# Nanobody variants against ribosomal protein bS20

The target is the bacterial small ribosomal subunit protein bS20.

Target sequence: MANTKSALKRAKIAERNRLRNKSYKSAVKTLMKKYFAAVDTYAANPTAEQKQEVLKHMSEAYSKIDKAVKRGVLHPNNGARKKSKLAQRLKANSQPAAAVQ

Starting nanobody, numbered sequentially along its chain: EVQLLESGGGEVQPGGSLRLSCAASGFPLIFGLNSWYRQAPGKQREWVSTIEVTEPPKYAESVKGRFTISRDNAKNTLYLQMSSLRAEDTAVYYCATRDYRRGLFLSGGGYDYWGQGTLVTVKP

In silico complex, binder last:
């Protein structure tokens, strides 16, 4: 009886953790997609307002990545790679037209 | 808590080089307007260089061509590579950052966080 109840409790905890991990990974993916879209909009129309939108979305993605790493959902190296990808995308798309002019 | 810690200062001969570092914790520098300032003995603190994510680096005229500012996002560290150093470059160098996510309405162009400084001495 005690072993069966302990096994059931462990199974419930494992399933809850699995769903939470999936939720974190999905949120990171969604926030990164929103950021990439904001960067594309900024590249097409580089205004101060759109720069603020890009930085807002980037901050949200950074925060979720950090939380996922803290919770053990993402390895720290994976988190660092995702952050590097966000930074590289912004660098590649920042006002190169203004710099030419 | 945000902390900025400068290092890399020291004594150097005229014409020499130093690299200053500003390690940040509690704030990702990529979201910042990040600057170096310096204060020579008996003088007011003066701006040296600024870097932010979407603009080319900017330099005070007195250091242009001799100093290079950079940011390492992975280490969350701001650098100032100084070359062709002169006696007039002797100062305490400070890093400072403003959180650009707080918007452009911050009055006076003030900075949210300052380091304690690192001393650079260029011998006469």
């Amino acid at each position: 009886m005690a072993n069966t109840k302990s096994a059931l409790k462990r199974a419930k905890i494992a399933e809850r953790n699995r769903l939470r991990n999936k939720s974190y990974k999905s949120a990171v993916k969604t926030l990164m997609k929103k950021y990439f879209a904001a960067v594309d909009t900024y590249a097409a129309n580089p205004t101060a307002e759109q720069k603020q939108e890009v930085l807002k979305h980037m901050s949200e993605a950074y925060s979720k990545i950090d939380k996922a790493v803290k919770r053990g959902v993402l390895h720290p190296n994976n988190g660092a790679r995702k952050k590097s990808k966000l930074a590289q995308r912004l660098k590649a798309n920042s006002q190169p037209a203004a710099a030419v002019q | 808590e945000v902390q900025l810690l400068e290092s890399g200062g020291g004594e150097v001969q005229p014409g020499g080089s130093l690299r200053l570092s500003c390690a940040a914790s509690g704030f990702p520098l990529i979201f910042g307007l990040n600057s170096w300032y310096r204060q020579a003995p008996g003088k007011q603190r003066e701006w040296v260089s600024t870097i932010e994510v979407t603009e080319p680096p900017k330099y005070a005229e007195s250091v242009k061509g001799r100093f290079t500012i950079s940011r390492d996002n992975a280490k969350n560290t701001l650098y100032l590579q100084m070359s062709s150093l002169r006696a007039e470059d002797t100062a305490v160098y400070y890093c400072a950052t403003r959180d650009y996510r707080r918007g452009l309405f911050l009055s006076g162009g003030g900075y949210d966080y300052w380091g304690q400084g690192t001393l650079v001495t260029v011998k006469p």

Every structure and every change in binding described here is a computed prediction, and none has been measured.

## Design 1

What happens when the binder's CDR2 loop takes the swap E to Q at position 55?

Prediction: Binding is expected to stay about the same, so the starting sequence remains the working design. E55 only grazes target K51 and Q95, and its replacement grazes target Q95 and V100. Binder V53 adds a backbone hydrogen bond to target S94, without a net benefit. The negative charge at position 55 seems to matter little.

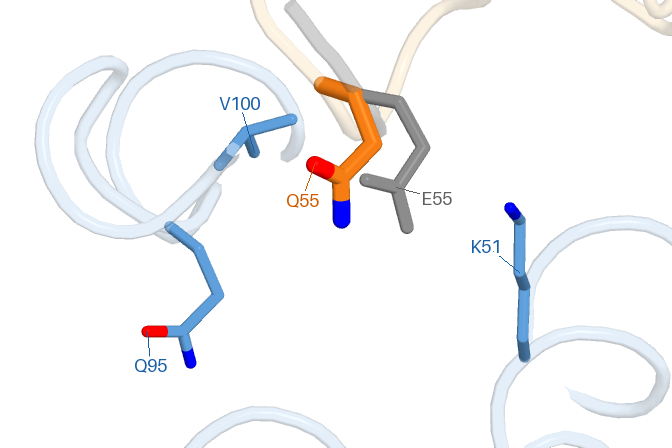
E to Q at position 55, with the old side chain gray, the new one orange, and target K51, Q95 and V100 blue. In every panel, a dashed line is a polar contact in that particular model; only those that persist from model to model count as bonds in the text.

## Design 2

In CDR3, what is the effect of F to Y at position 105?

Prediction: There is no appreciable change in predicted binding, and F105 stays. The swap adds a hydroxyl to the ring, but neither side chain keeps a steady contact with the target.

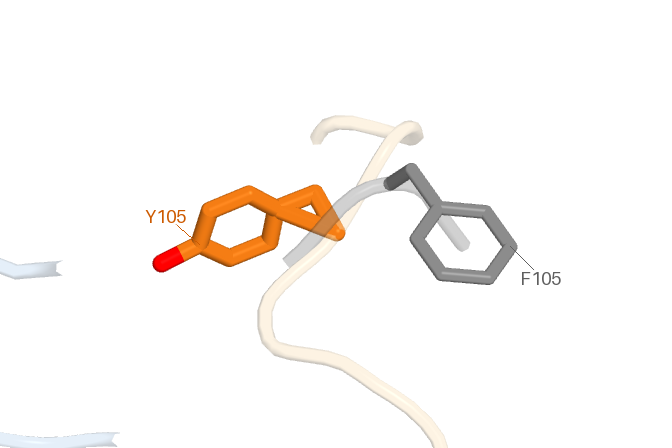
F to Y at position 105, with no target residue near enough to draw.

## Design 3

How does the binder fare with Y to L at position 100, also in CDR3?

Prediction: The swap brings a predicted gain, and L100 enters the working design. Y100 rests against target K51 and L55 and forms a backbone hydrogen bond to Q52, whereas leucine only brushes Q52 and L55. These lighter contacts do not explain the gain, though a smaller hydrophobic side chain may let the loop settle more easily.

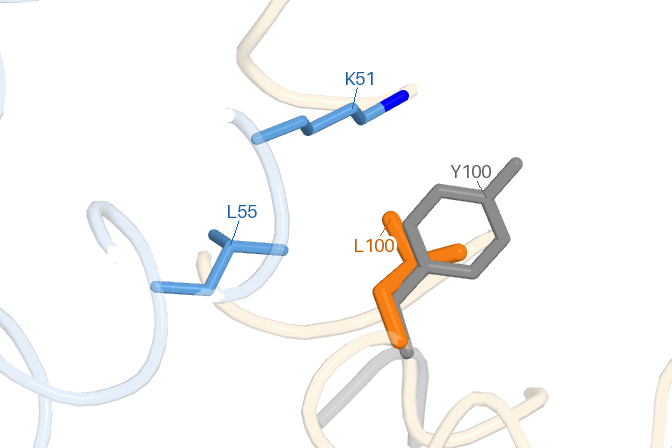
Y to L at position 100, beside target K51 and L55.

## Design 4

What follows from F to Q at position 31, in CDR1?

Prediction: A large predicted loss follows, so F31 is kept. Its ring lies against M58, S59 and Y62 on a target helix. The glutamine variant cannot be placed on the target with confidence, so its contacts are unknown. A flexible, polar amide is probably a poor substitute for a ring next to methionine and tyrosine.

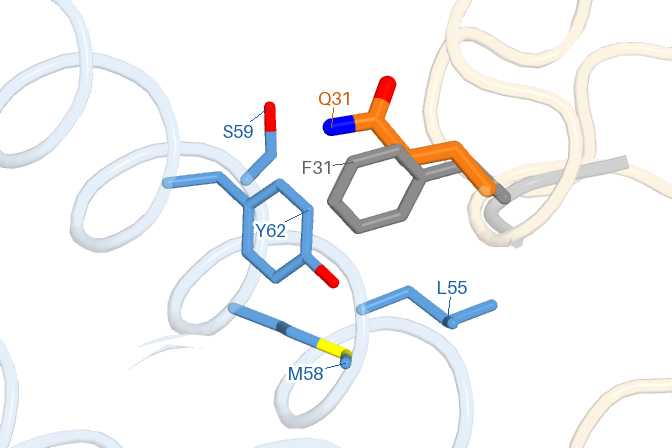
F to Q at position 31, overlaid on the earlier pose with target L55, M58, S59 and Y62.

## Design 5

How does E to F at position 52, in CDR2, affect binding?

Prediction: The predicted loss is large, and the working design keeps E52. This glutamate forms a salt bridge with target K51, while the variant has no reliable bound structure. Phenylalanine cannot pair with the lysine's positive charge, a likely cause, although its bulk could also contribute.

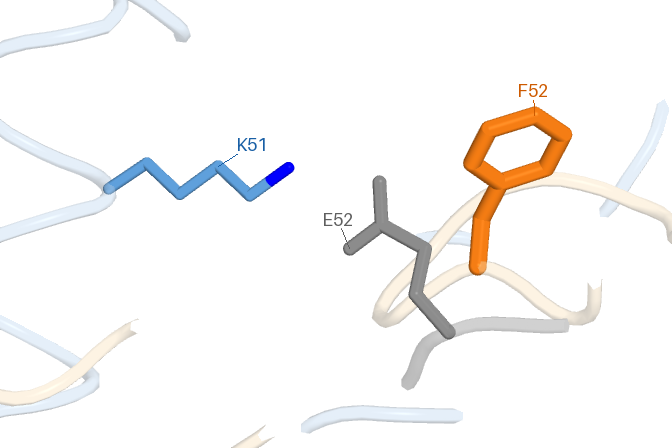
E to F at position 52, overlaid on the earlier pose with target K51.

## Design 6

What does F to Y at position 31 do?

Prediction: It causes a large predicted loss and is set aside. Tyrosine retains the ring that meets target M58, S59 and Y62, yet the variant's placement is uncertain. The added hydroxyl may crowd the site or become buried without a hydrogen-bond partner.

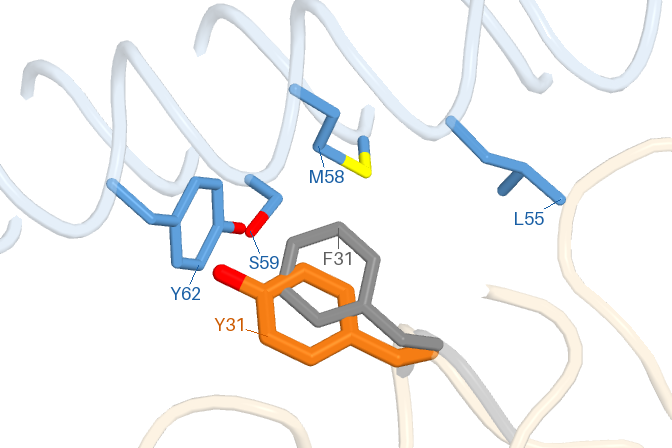
F to Y at position 31, among target L55, M58, S59 and Y62.

## Design 7

What comes of P to V at position 56, in CDR2?

Prediction: The result is a large predicted loss, so P56 remains. The proline has no lasting target contact in the working design, and the valine variant yields no trustworthy complex, so contacts offer no explanation. Proline restricts the backbone and may hold the loop in a shape that presents binder residues 52 to 54.

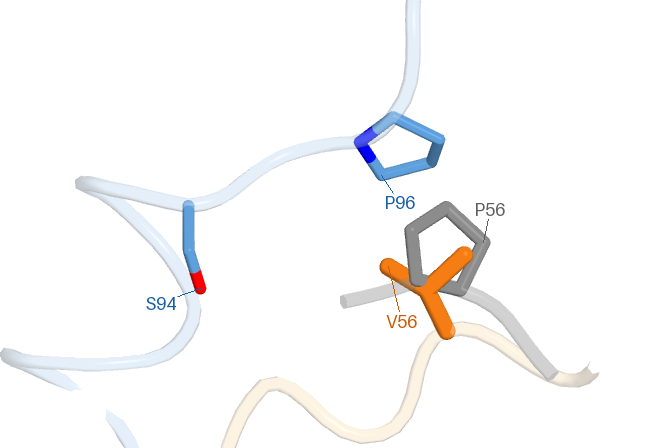
P to V at position 56, overlaid on the earlier pose with target S94 and P96.

## Design 8

In CDR3, how does R to V at position 101 turn out?

Prediction: Valine brings a large predicted loss and is not carried forward. R101 only skims target S59 in the working design, and the variant's binding position is unresolved. So light a contact hardly accounts for the loss. Arginine's reach or charge may matter, and short, branched valine has neither.

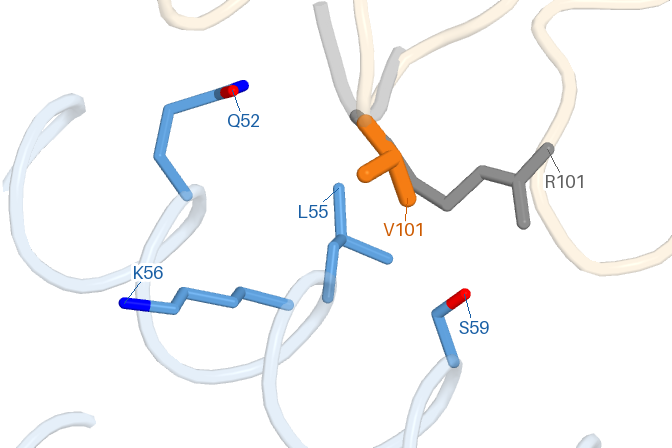
R to V at position 101, overlaid on the earlier pose with target Q52, L55, K56 and S59.

## Design 9

What is the outcome of R to Y at position 101?

Prediction: This design shows a large predicted loss, leaving R101 in place. No dependable structure shows what replaces the light contact with target S59. Tyrosine is large and can form hydrogen bonds, so those properties alone appear insufficient. A flexible, positively charged side chain may be needed.

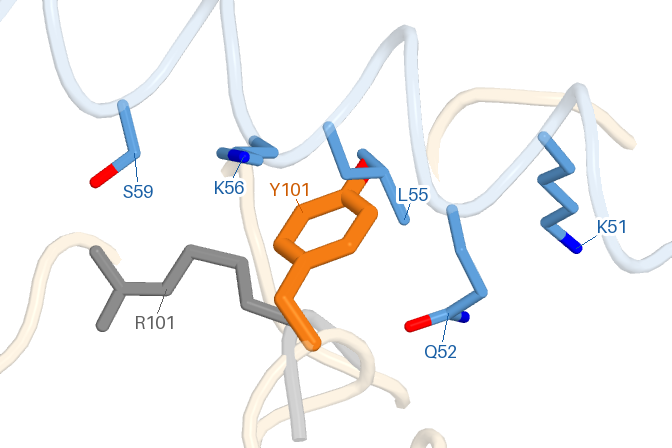
R to Y at position 101, overlaid on the earlier pose with target K51, Q52, L55, K56 and S59.

## Design 10

How does the binder respond to V to M at position 53, in CDR2?

Prediction: Predicted binding holds roughly level, and V53 stays. Valine sits against target L90, while the longer methionine reaches both L55 and L90. The binder also shifts, and its P28 comes to rest on target Y62. The added hydrophobic contact may be offset by that shift or by the cost of ordering a flexible side chain.

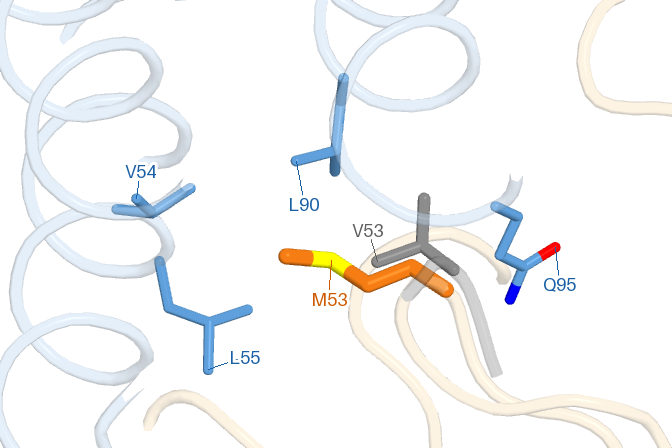
V to M at position 53, with target V54, L55, L90 and Q95.

## Design 11

What happens with F to S at position 31?

Prediction: The swap gives a large predicted loss, and F31 is retained. The variant settles into no convincing position, and serine is probably too small and polar to cover target M58, S59 and Y62. Taken with glutamine and tyrosine, this suggests that the site prefers a wholly nonpolar ring.

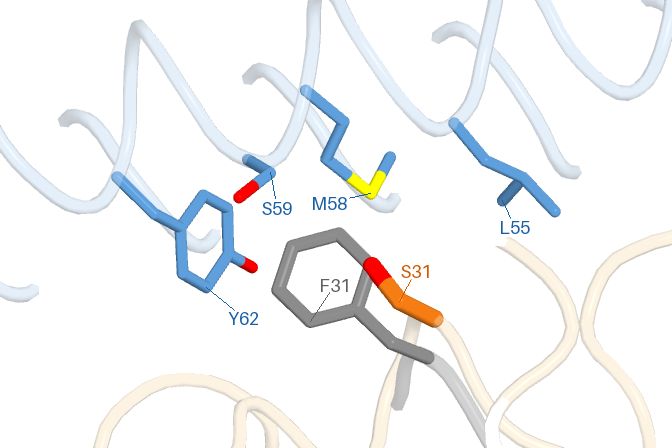
F to S at position 31, with target L55, M58, S59 and Y62.

## Design 12

In CDR1, what is the effect of I to D at position 30?

Prediction: A large predicted loss keeps I30 in the working design. Isoleucine nestles against target M58, Y62 and A87, whereas the aspartate variant cannot be positioned reliably. Pressing a charge onto this largely hydrophobic patch would strip away its water with little in return, which plausibly explains the loss.

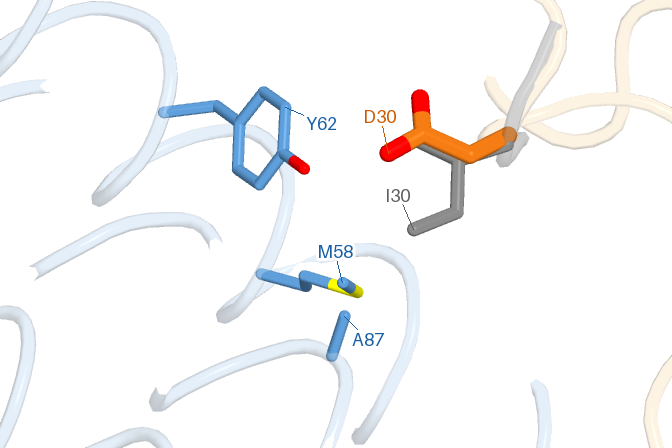
I to D at position 30, overlaid on the earlier pose with target M58, Y62 and A87.

## Design 13

What does R to P at position 101 do to binding?

Prediction: The predicted loss is large, so R101 stays. Arginine lightly touches target S59, and the proline variant's contacts cannot be assigned. Proline may distort CDR3, but similar losses with valine and tyrosine point to the missing arginine as the shared cause.

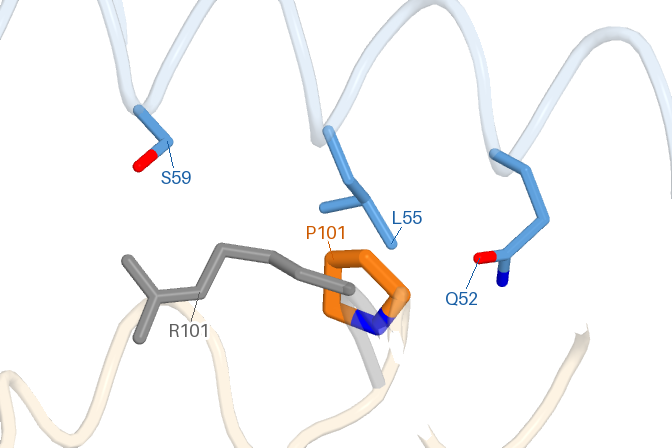
R to P at position 101, overlaid on the earlier pose with target Q52, L55 and S59.

## Design 14

How does F to Y at position 105 fare in the current working design?

Prediction: This time it gives a predicted gain, and Y105 is carried forward. Neither residue holds a steady target contact, so the contacts at this position leave the gain unexplained. The only sequence difference from design 2 is binder L100, which could change how CDR3 accommodates the hydroxyl. Variation between predictions is also possible.

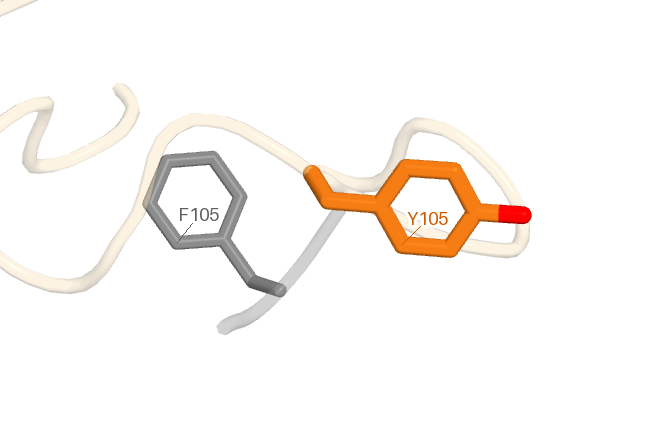
F to Y at position 105, with the old binder overlaid on the new pose and no target residue near enough to draw.

## Design 15

What follows from V to Y at position 53?

Prediction: Tyrosine produces a predicted loss and is not kept. Like valine, it lies against target L90, but a hydrogen bond that the working design now makes between binder R101 and target S59 disappears. The bulky ring may nudge the binder enough to disturb another loop.

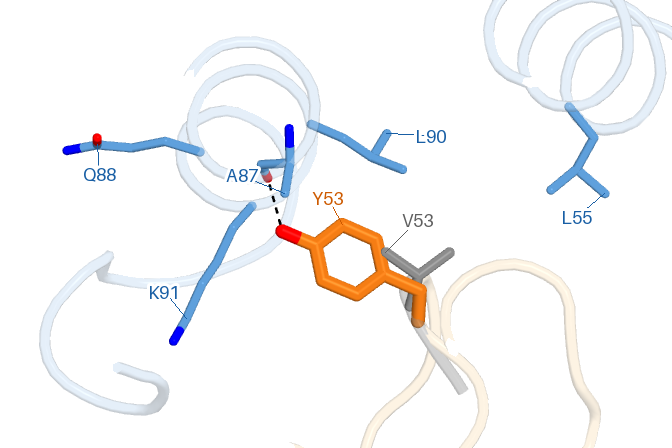
V to Y at position 53, with target L55, A87, Q88, L90 and K91.

## Design 16

What comes of V to I at position 53?

Prediction: The outcome is a predicted gain, and I53 joins the working design. Isoleucine keeps valine's contact with target L90, extends to A87 and makes a backbone hydrogen bond to Q95. One extra carbon seems to fill the space while preserving valine's branching near the backbone, which methionine and tyrosine lack.

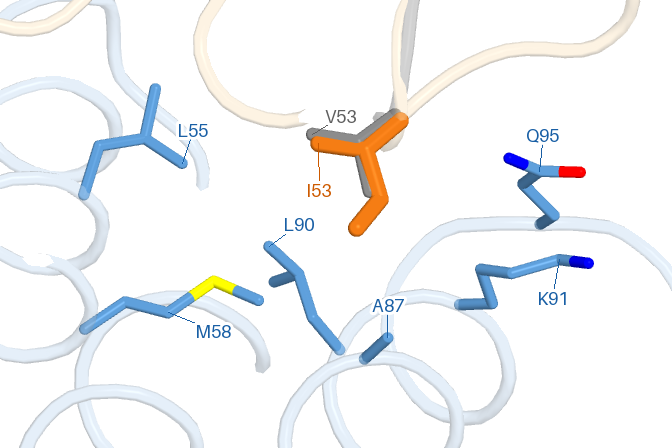
V to I at position 53, with target L55, M58, A87, L90, K91 and Q95.

## The resulting nanobody

Design 16 is the best overall, combining Y to L at position 100, F to Y at position 105 and V to I at position 53. Its predicted gain over the start is large, and its interface is modelled with moderate confidence.

Final sequence: EVQLLESGGGEVQPGGSLRLSCAASGFPLIFGLNSWYRQAPGKQREWVSTIEITEPPKYAESVKGRFTISRDNAKNTLYLQMSSLRAEDTAVYYCATRDLRRGLYLSGGGYDYWGQGTLVTVKP

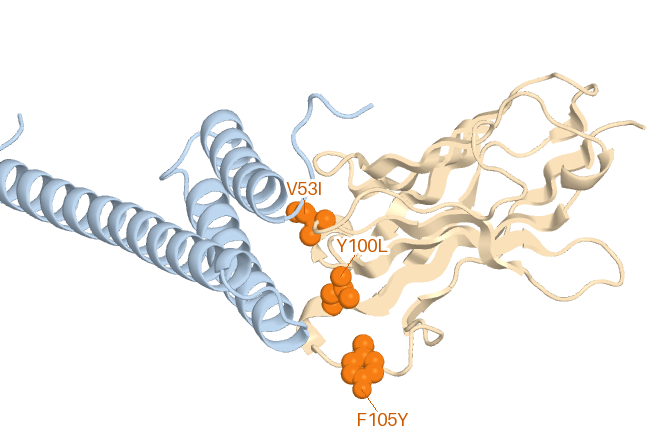
The whole final complex, with the target pale blue, the binder pale orange and the side chains that differ from the start as orange spheres.

## What bS20 wants from a binder

In CDR1, the predictions favor nonpolar side chains, I30 and F31, against the helical patch around target M58 and Y62. In CDR2, they favor acidic E52 opposite target K51 and a medium-sized, branched hydrophobic residue, I53, against target A87 and L90. Binder T54, never varied, contacts target Y42 and L90 and hydrogen-bonds to K51. Binder P56, which meets target P96 in the final complex, is worth keeping, while position 55 accepts either E or Q.

In CDR3, they favor L100 against target L55 and the long, charged R101. In the final complex this arginine lies along target L55, hydrogen-bonds to S59 and, like binder R102, makes a backbone hydrogen bond to target Q52. Binder Y105 is preferred alongside L100, perhaps indirectly.

The predictions argue against aspartate at binder position 30, polar groups at 31 (even tyrosine's hydroxyl), phenylalanine in place of the acid at 52 and a bulky ring at 53. They also disfavor replacing P56 or R101, however sparse their contacts may look in a given model.